Side-chain replacements in an antibody Fv against a bacterial J domain-containing protein

The target sequence: MTSSRDYYGILGLKESASFEDIKKRFRQLALKYHPDRNPGDPISEEMFKLVAEAYHVLSDQERRRLYDHKGHEGLKERGYRGFKRTADVLRTFSSEFFDFLGIAGTGSQRHPSRGADLCF

The starting Fv: VH: QVQLQQPGAELVKPGASVKLSCKASGYTFTAGMMNWVKQRPGQGLEWIGNINEVSGYVNYNEKFKRKATLTVDTSSSTAYMQLSSLTSDDSAVYYCVRLDLENVSKLYWGQGTLVTVSA VL: DIVMTQAAPSVSVTPGESVSISCRSSKSLQNSAGNTYLYWFLQRPGQSPQLLIYRASNLASGVPDRFSGSGSGTAFTLRISRVEAEDVGVYYCLQMKGYPYTFGAGTKLELK

Co-folded model of the target and the binder:
């Protein structure tokens, strides 16, 4: 048994989950732990960042393959980093929040930036 | 059913380092934070820091930032705390404490490791 | 840092009677949504601490309902009804509103 189950476990999915399943669970959990719904709650902030990390890895075909095959060590070797702050999540996924979650990025950004997180 | 297994005791010399382990078991996967807490004999509790079991991000109490290093090995479900440059002030019981991020009522303590720094 | 104060270092109680243990914080532990990040633990002699109350007023699983917690801002109370011998130990409050997490100094419960 490997660490490759933790992102799937975070999203409540099996390793065989489709992209649509991954996207649906991200929507549900990102709204649940969103900082606007959980102001000043460090526990929810940790979960929000972790849900976003799981989605960021599993929603990208290349990162998902690497994670499924080599787990966290494979991601780390390729320089992958998760999210340090909730603002980084909101910036990265602002178009997803706008498009299918109905939430515009709050005050800090107009559109997600992908450049800072493309180091794998 | 959750168990956090810690070694019972460590005897170490001043100036040395020690790496304490905390092996988690007895639950199906949930996202969690592993916290570390210090208790000197006959004294209260101090929070050292915590680590996200998945991401590896660490939050340190500033008081311990130069003393403690927190890591996790997800393949073995084990969290570690390394204490450096040991002095008699570091003699204490050290607990690992797991907080389930998905259910905040699920907070469990390990048995503690007694660290004795002997000149 | 949020300072947690348990003014009484010990309390004595006759078995079967009730006792209250107080804890104060230097800042509000309540967020704007009304959640309160205060926890109570019991450390019995020779044991690791055990969770009694989470989020100020919620009873942890397996804890007898003669324990209850109250408070919502900076002042918190743990009440123990019909105290039994197994309740002897040191009671700690903990805030998890902000880093670093901080404990009160503890209140020792003694019989008689």
């Amino acid at each position: 048994m490997t660490s490759s189950r933790d992102y799937y476990g975070i999203l409540g999915l099996k390793e065989s989950a489709s992209f649509e399943d991954i996207k649906k669970r991200f929507r549900q959990l990102a709204l649940k732990y969103h900082p606007d719904r959980n102001p000043g709650d460090p526990i929810s902030e940790e979960m929000f960042k972790l849900v976003a990390e799981a989605y960021h890895v599993l929603s990208d075909q290349e990162r998902r393959r690497l994670y499924d095959h080599k787990g966290h060590e494979g991601l780390k070797e390729r320089g992958y980093r998760g999210f340090k702050r909730t603002a980084d999540v909101l910036r990265t996924f602002s178009s997803e929040f706008f498009d299918f979650l109905g939430i515009a990025g709050t005050g800090s950004q107009r559109h997600p930036s992908r450049g800072a997180d493309l180091c794998f | 059913q959750v168990q956090l297994q810690q070694p019972g005791a460590e005897l170490v010399k001043p100036g040395a380092s020690v790496k304490l382990s905390c092996k988690a078991s007895g639950y199906t996967f949930t996202a969690g934070m592993m916290n570390w807490v210090k208790q000197r004999p006959g004294q209260g509790l101090e929070w050292i820091g915590n680590i996200n079991e998945v991401s590896g991000y660490v939050n340190y109490n500033e008081k311990f930032k130069r003393k403690a290093t927190l890591t996790v090995d997800t393949s073995s479900s084990t969290a570690y705390m390394q204490l450096s440059s040991l002095t008699s002030d570091d003699s204490a019981v050290y607990y690992c404490v797991r907080l389930d991020l998905e259910n905040v009522s699920k907070l469990y303590w390990g048995q503690g490791t007694l660290v004795t720094v002997s000149a | 840092d949020i300072v947690m104060t348990q003014a009484a270092p010990s309390v004595s109680v006759t078995p079967g009677e009730s006792v209250s243990i107080s804890c104060r914080s230097s800042k509000s532990l309540q967020n704007s949504a009304g959640n309160t990040y205060l926890y109570w633990f019991l450390q019995r002699p020779g044991q690791s601490p055990q969770l009694l109350i989470y989020r100020a007023s919620n009873l942890a699983s397996g804890v007898p309902d003669r324990f209850s917690g109250s408070g919502s801002g900076t002042a918190f109370t743990l009440r123990i009804s019909r105290v039994e011998a197994e309740d002897v130990g040191v009671y700690y409050c903990l805030q998890m509103k902000g880093y670093p997490y901080t404990f009160g100094a503890g209140t020792k419960l003694e019989l008689k």

The site comprised a helical surface of the target (including Asp6, Ile10, Pro42, Ile43, Glu46, Met47 and Leu50) and two loop stretches, Asn38 to Asp41 and Gly82 to Lys84. Numbering is sequential along each chain, and residues without a heavy-chain or light-chain label belong to the target. All structures and binding effects were computed rather than measured, so they may be mistaken. Each variant was built on and compared with the best design so far, called the reference.

Replacing heavy-chain Glu53 to Thr and light-chain Lys97 to Arg made predicted affinity fall sharply. The glutamate had no stable target contact, and the lysine only grazed Gly40 and Pro42. No reliable binding pose emerged, and those sparse contacts did not explain why.

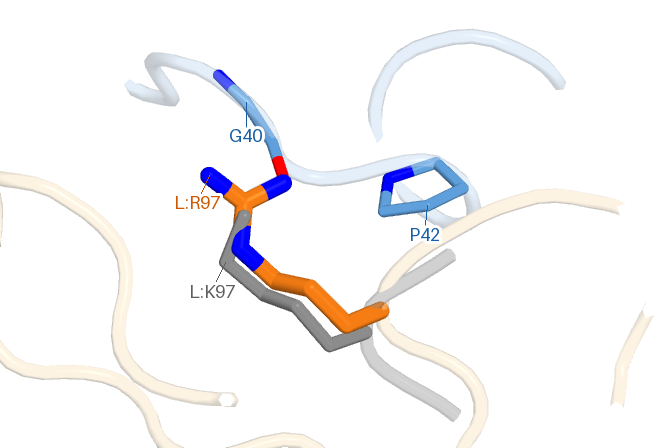
Light-chain Lys97 to Arg near Gly40 and Pro42, with the old side chain gray, the new one orange and target residues blue. The close-ups each come from a single predicted structure, whose polar contacts are dashed; the text goes by what most predictions agree on, which may be fewer bonds.

Heavy-chain Val54 to Gln with light-chain Tyr101 to Ile was strongly disfavored by the calculation, which could not place the Fv with confidence. The valine had rested against Asp6, Tyr7, Ile10 and Leu50, while the tyrosine brushed Pro42. A polar amide may have suited that largely hydrophobic patch poorly, though the lost aromatic ring could also have mattered.

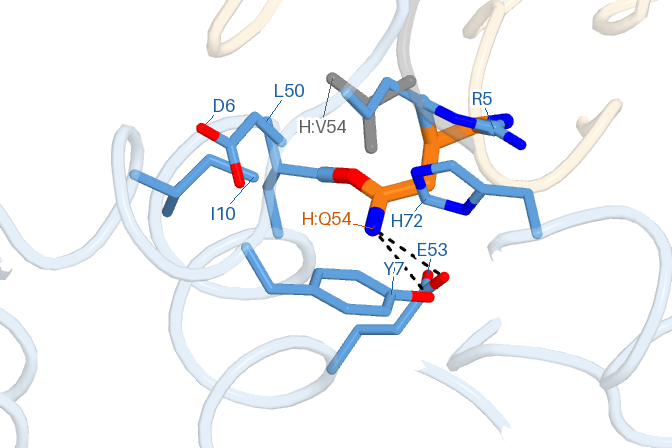
Heavy-chain Val54 to Gln among Asp6, Tyr7, Ile10 and Leu50.

With heavy-chain Ala31 to Val and heavy-chain Val104 to Ile, the modelled interaction got much weaker and the pose became uncertain. The original residues lay against Met47 and Ile43, respectively. Both replacements added bulk, so crowding at either spot was plausible.

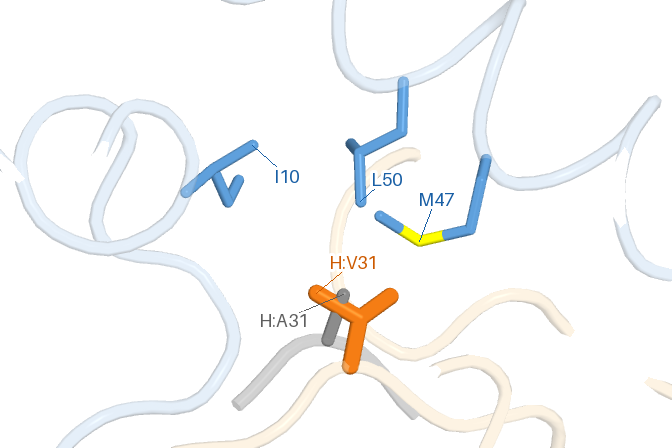
Heavy-chain Ala31 to Val beside Ile10, Met47 and Leu50.

Heavy-chain Val54 to Ile plus heavy-chain Tyr57 to Arg raised predicted affinity, and the pair became the reference. Isoleucine kept the contacts with Tyr7, Ile10 and Leu50 and exchanged Asp6 for Arg5. The tyrosine had lain along Gly82 to Lys84, hydrogen-bonding to the Gly82 backbone. Arginine instead bonded to the backbones of Arg81 and Phe83 while still leaning on Lys84. Its several hydrogen-bond donors probably suited this loop, although either replacement could have supplied the gain. Meanwhile, heavy-chain Phe29 lost its contact with Ile10.

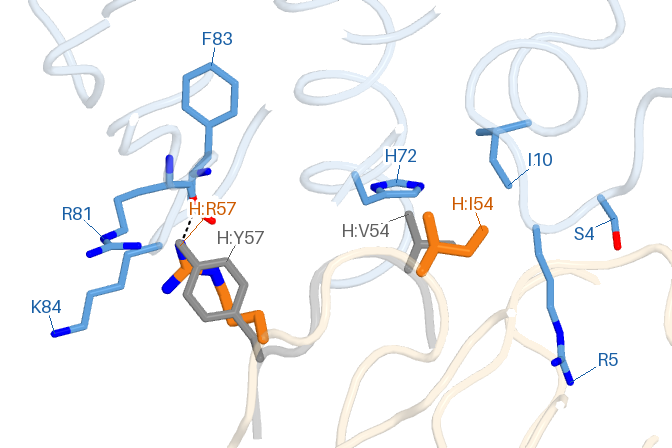
Heavy-chain Val54 to Ile and Tyr57 to Arg, with Arg5, Ile10, Arg81, Phe83 and Lys84.

Heavy-chain Met33 to Lys together with light-chain Lys97 to Val was expected to reduce affinity greatly, and gave no dependable pose. The methionine had sat against Glu46, so lysine might seem a natural partner. Burying a charge is costly, however, and that may have outweighed any attraction. The valine's effect near Gly40 and Pro42 could not be separated out.

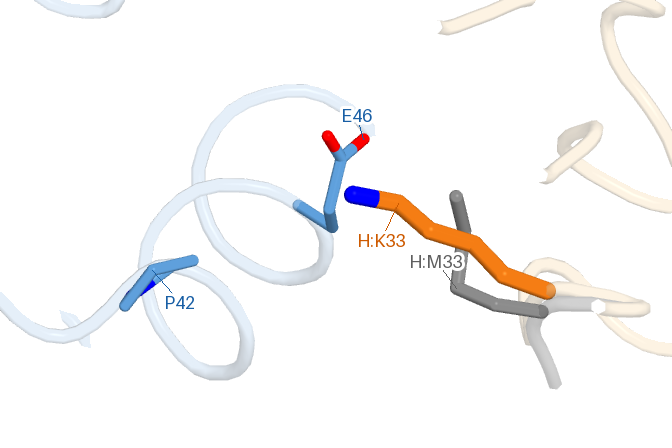
Heavy-chain Met33 to Lys near Pro42 and Glu46, with the variant overlaid on the earlier design's pose.

Heavy-chain Gly56 to Asp left predicted affinity essentially unchanged, and the glycine stayed. Aspartate formed a salt bridge with Lys76 where there had been no lasting contact. Such ion pairs often barely repay the cost of shedding water, which may have applied here.

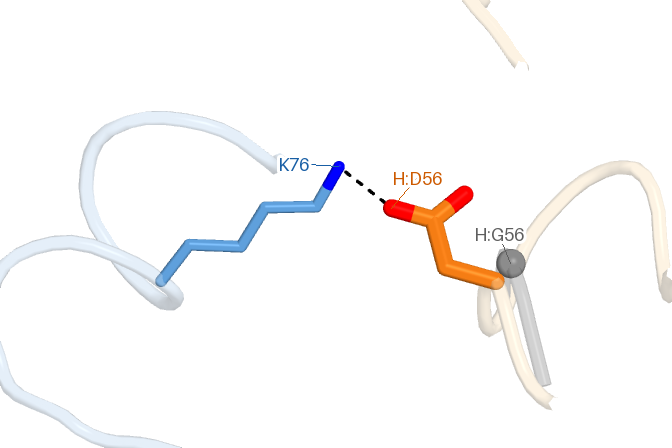
Heavy-chain Gly56 to Asp beside Lys76.

The calculation was similarly indifferent to heavy-chain Phe29 to Leu, which was not kept. In this reference the ring only skimmed Ser4, and leucine made equally faint contact with Ser3, Ser4 and Arg5. Neither seemed to contribute much in that arrangement.

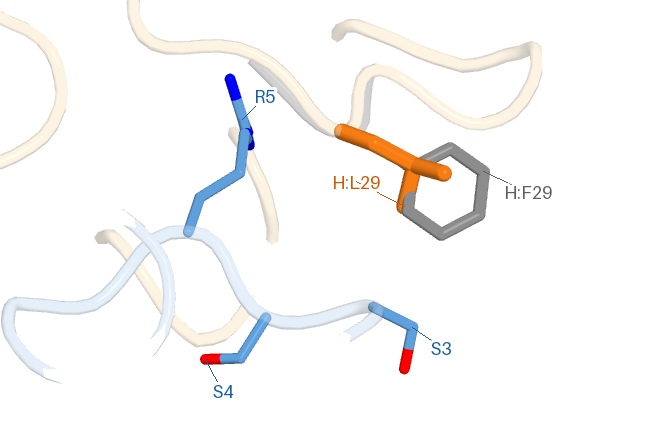
Heavy-chain Phe29 to Leu near Ser3, Ser4 and Arg5.

After heavy-chain Ala31 to Pro and heavy-chain Val104 to Ser, the modelled interaction was about as strong as before, so the reference stood. Proline retained Met47 and added Leu50, whereas serine gave up most of the valine's contact with Ile43. A gain and a loss may have cancelled.

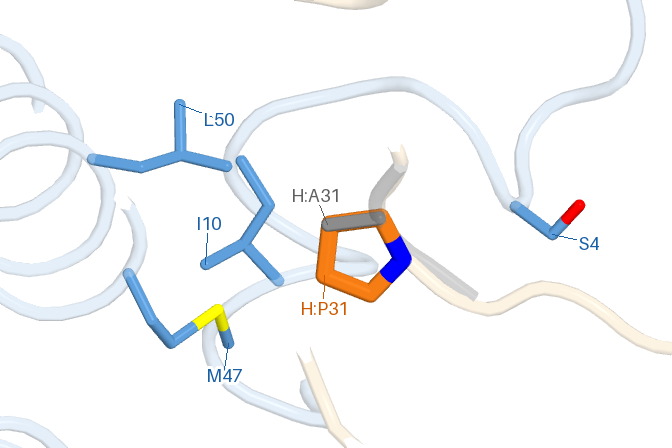
Heavy-chain Ala31 to Pro beside Met47 and Leu50.

Combining heavy-chain Ile54 to Val with heavy-chain Leu99 to Phe brought a steep fall in predicted affinity, with no trustworthy pose. Valine had already been accommodated on the Ile10 and Leu50 patch in the starting design. Suspicion therefore fell more on phenylalanine, whose rigid ring may not have fitted where leucine had met Ile43.

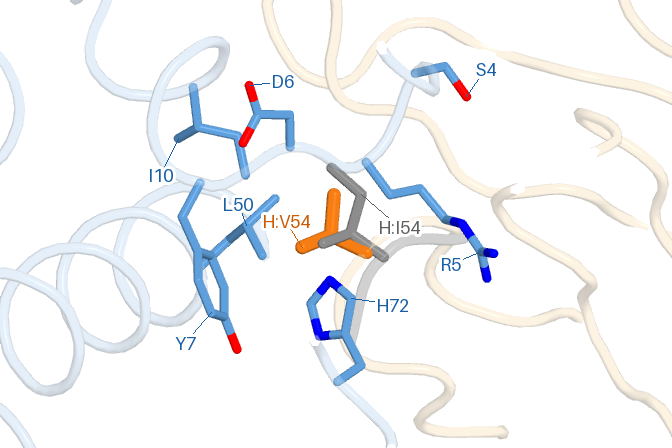
Heavy-chain Ile54 to Val near Tyr7, Ile10 and Leu50.

Light-chain Lys97 to Arg with light-chain Gly98 to Glu was favored by the calculation, and both entered the reference. Where lysine had made only glancing contact, arginine settled against Gly40 and hydrogen-bonded to its backbone. Glutamate just reached Pro42, which glycine had not steadily touched, and light-chain Met96 gained contact with Ile43. The new hydrogen bond was a plausible contributor, though it was not tested alone. This arginine had also been in the very first variant, so that loss probably reflected its partner replacement or the different background.

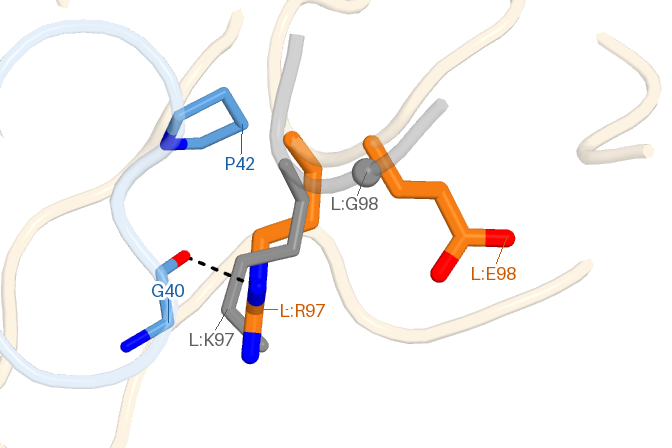
Light-chain Lys97 to Arg and Gly98 to Glu beside Gly40 and Pro42.

Light-chain Tyr101 to Phe made the modelled interaction stronger and was carried forward. Tyrosine had only brushed Pro42 and Ile43, but phenylalanine nestled against both. Removing the hydroxyl presumably let the ring sit more comfortably on these nonpolar side chains. Elsewhere, heavy-chain Phe29 regained Gly9 and Ile10, while heavy-chain Val104 and light-chain Met96 lost their hold on Ile43.

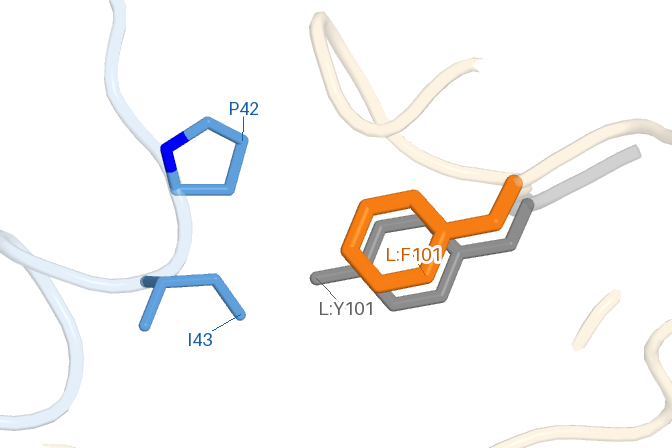
Light-chain Tyr101 to Phe beside Pro42 and Ile43.

Predicted affinity dropped heavily with heavy-chain Glu53 to Pro, and no convincing pose was found. The glutamate had no persistent target contact, so the effect was probably indirect. Both proline and the earlier threonine restrict the backbone, and may have disturbed the loop carrying heavy-chain positions 54 and 57.

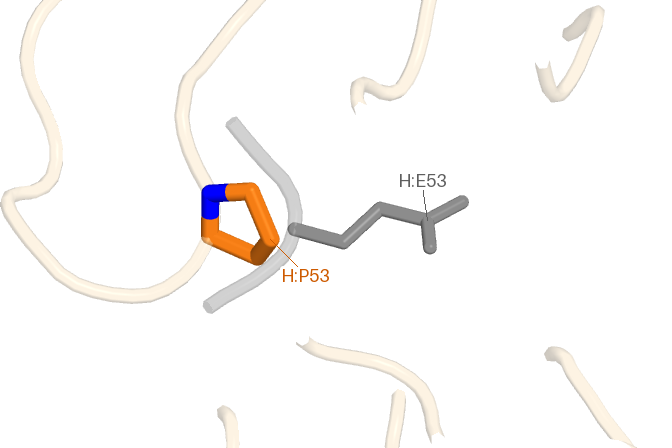
Heavy-chain Glu53 to Pro, with no target residue near enough to draw.

Heavy-chain Gly56 to Asp, now paired with light-chain Ser32 to Gly, was expected to reduce affinity and was dropped. The Lys76 salt bridge reappeared, and glycine grazed Pro39 just as serine had. Since the aspartate had been neutral in an earlier reference, the glycine was the likelier cause, although the contacts did not show why.

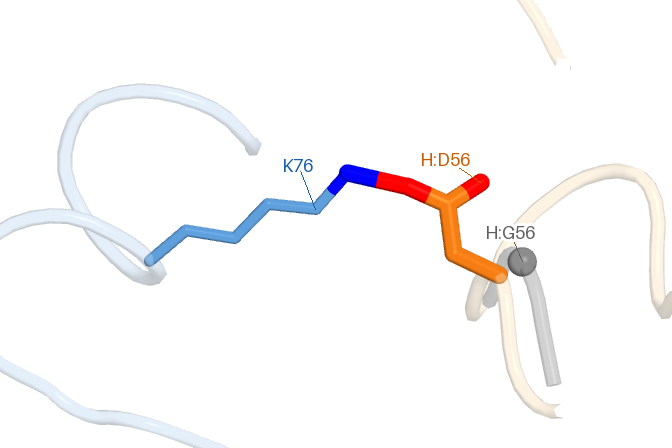
Heavy-chain Gly56 to Asp facing Lys76.

Light-chain Met96 to Leu made no appreciable difference to predicted affinity, so methionine remained. Both side chains lay at the fringe of Pro42. Light-chain Phe101 lost its packing against Ile43, apparently at little cost.

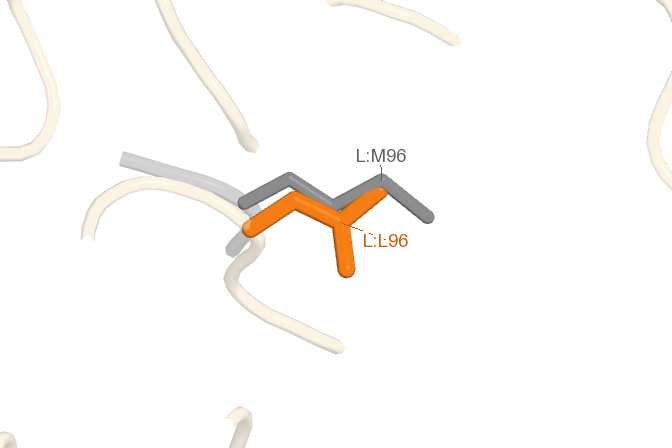
Light-chain Met96 to Leu, with no target residue within drawing range.

The calculation disfavored heavy-chain Gly32 to Ala combined with light-chain Ser32 to Gly. The heavy-chain position had no stable target contact before or after, and the light-chain position stayed in faint contact with Pro39. Two weaker variants thus shared the light-chain glycine, which may have loosened its loop, though it was never isolated.

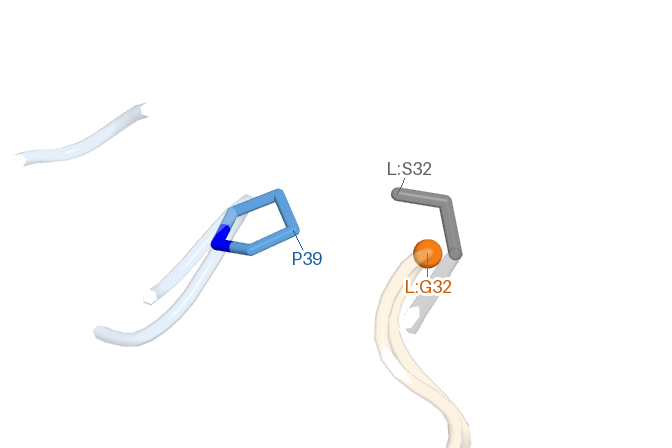
Light-chain Ser32 to Gly near Pro39.

The best design carried heavy-chain Ile54 and Arg57 with light-chain Arg97, Glu98 and Phe101. Its predicted affinity was far above that of the starting Fv, and its interface was modelled with confidence.

Its sequence: VH: QVQLQQPGAELVKPGASVKLSCKASGYTFTAGMMNWVKQRPGQGLEWIGNINEISGRVNYNEKFKRKATLTVDTSSSTAYMQLSSLTSDDSAVYYCVRLDLENVSKLYWGQGTLVTVSA VL: DIVMTQAAPSVSVTPGESVSISCRSSKSLQNSAGNTYLYWFLQRPGQSPQLLIYRASNLASGVPDRFSGSGSGTAFTLRISRVEAEDVGVYYCLQMREYPFTFGAGTKLELK

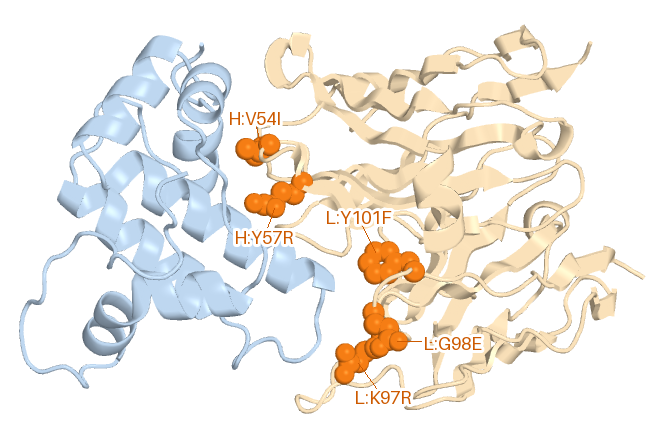
The final complex, with the target pale blue, the Fv pale orange and side chains that differ from the start as orange spheres.

Overall, the predictions favored well-fitted hydrophobic side chains on the target's helices: heavy-chain Ile54 on Ile10 and Leu50, heavy-chain Leu99 and Leu101 on Ile43, a compact heavy-chain residue 31 on Met47, and light-chain Phe101 on Pro42 and Ile43. At the loops they favored designs with hydrogen-bond donors for the backbone, namely heavy-chain Arg57 at Gly82 and Phe83, light-chain Arg97 at Gly40, and light-chain Asn31 at Pro39. Among the target's acidic residues, Asp41 paired with light-chain Tyr37 and Arg55, and Glu46 with heavy-chain Asn59 and light-chain Tyr99, though none of these partners was varied.

The calculation argued most directly against proline at heavy-chain 53. On evidence from paired replacements only, it also discouraged glutamine at heavy-chain 54, lysine at heavy-chain 33, extra bulk at heavy-chain 99 or 104, and glycine at light-chain 32. A salt bridge to Lys76 brought no predicted benefit.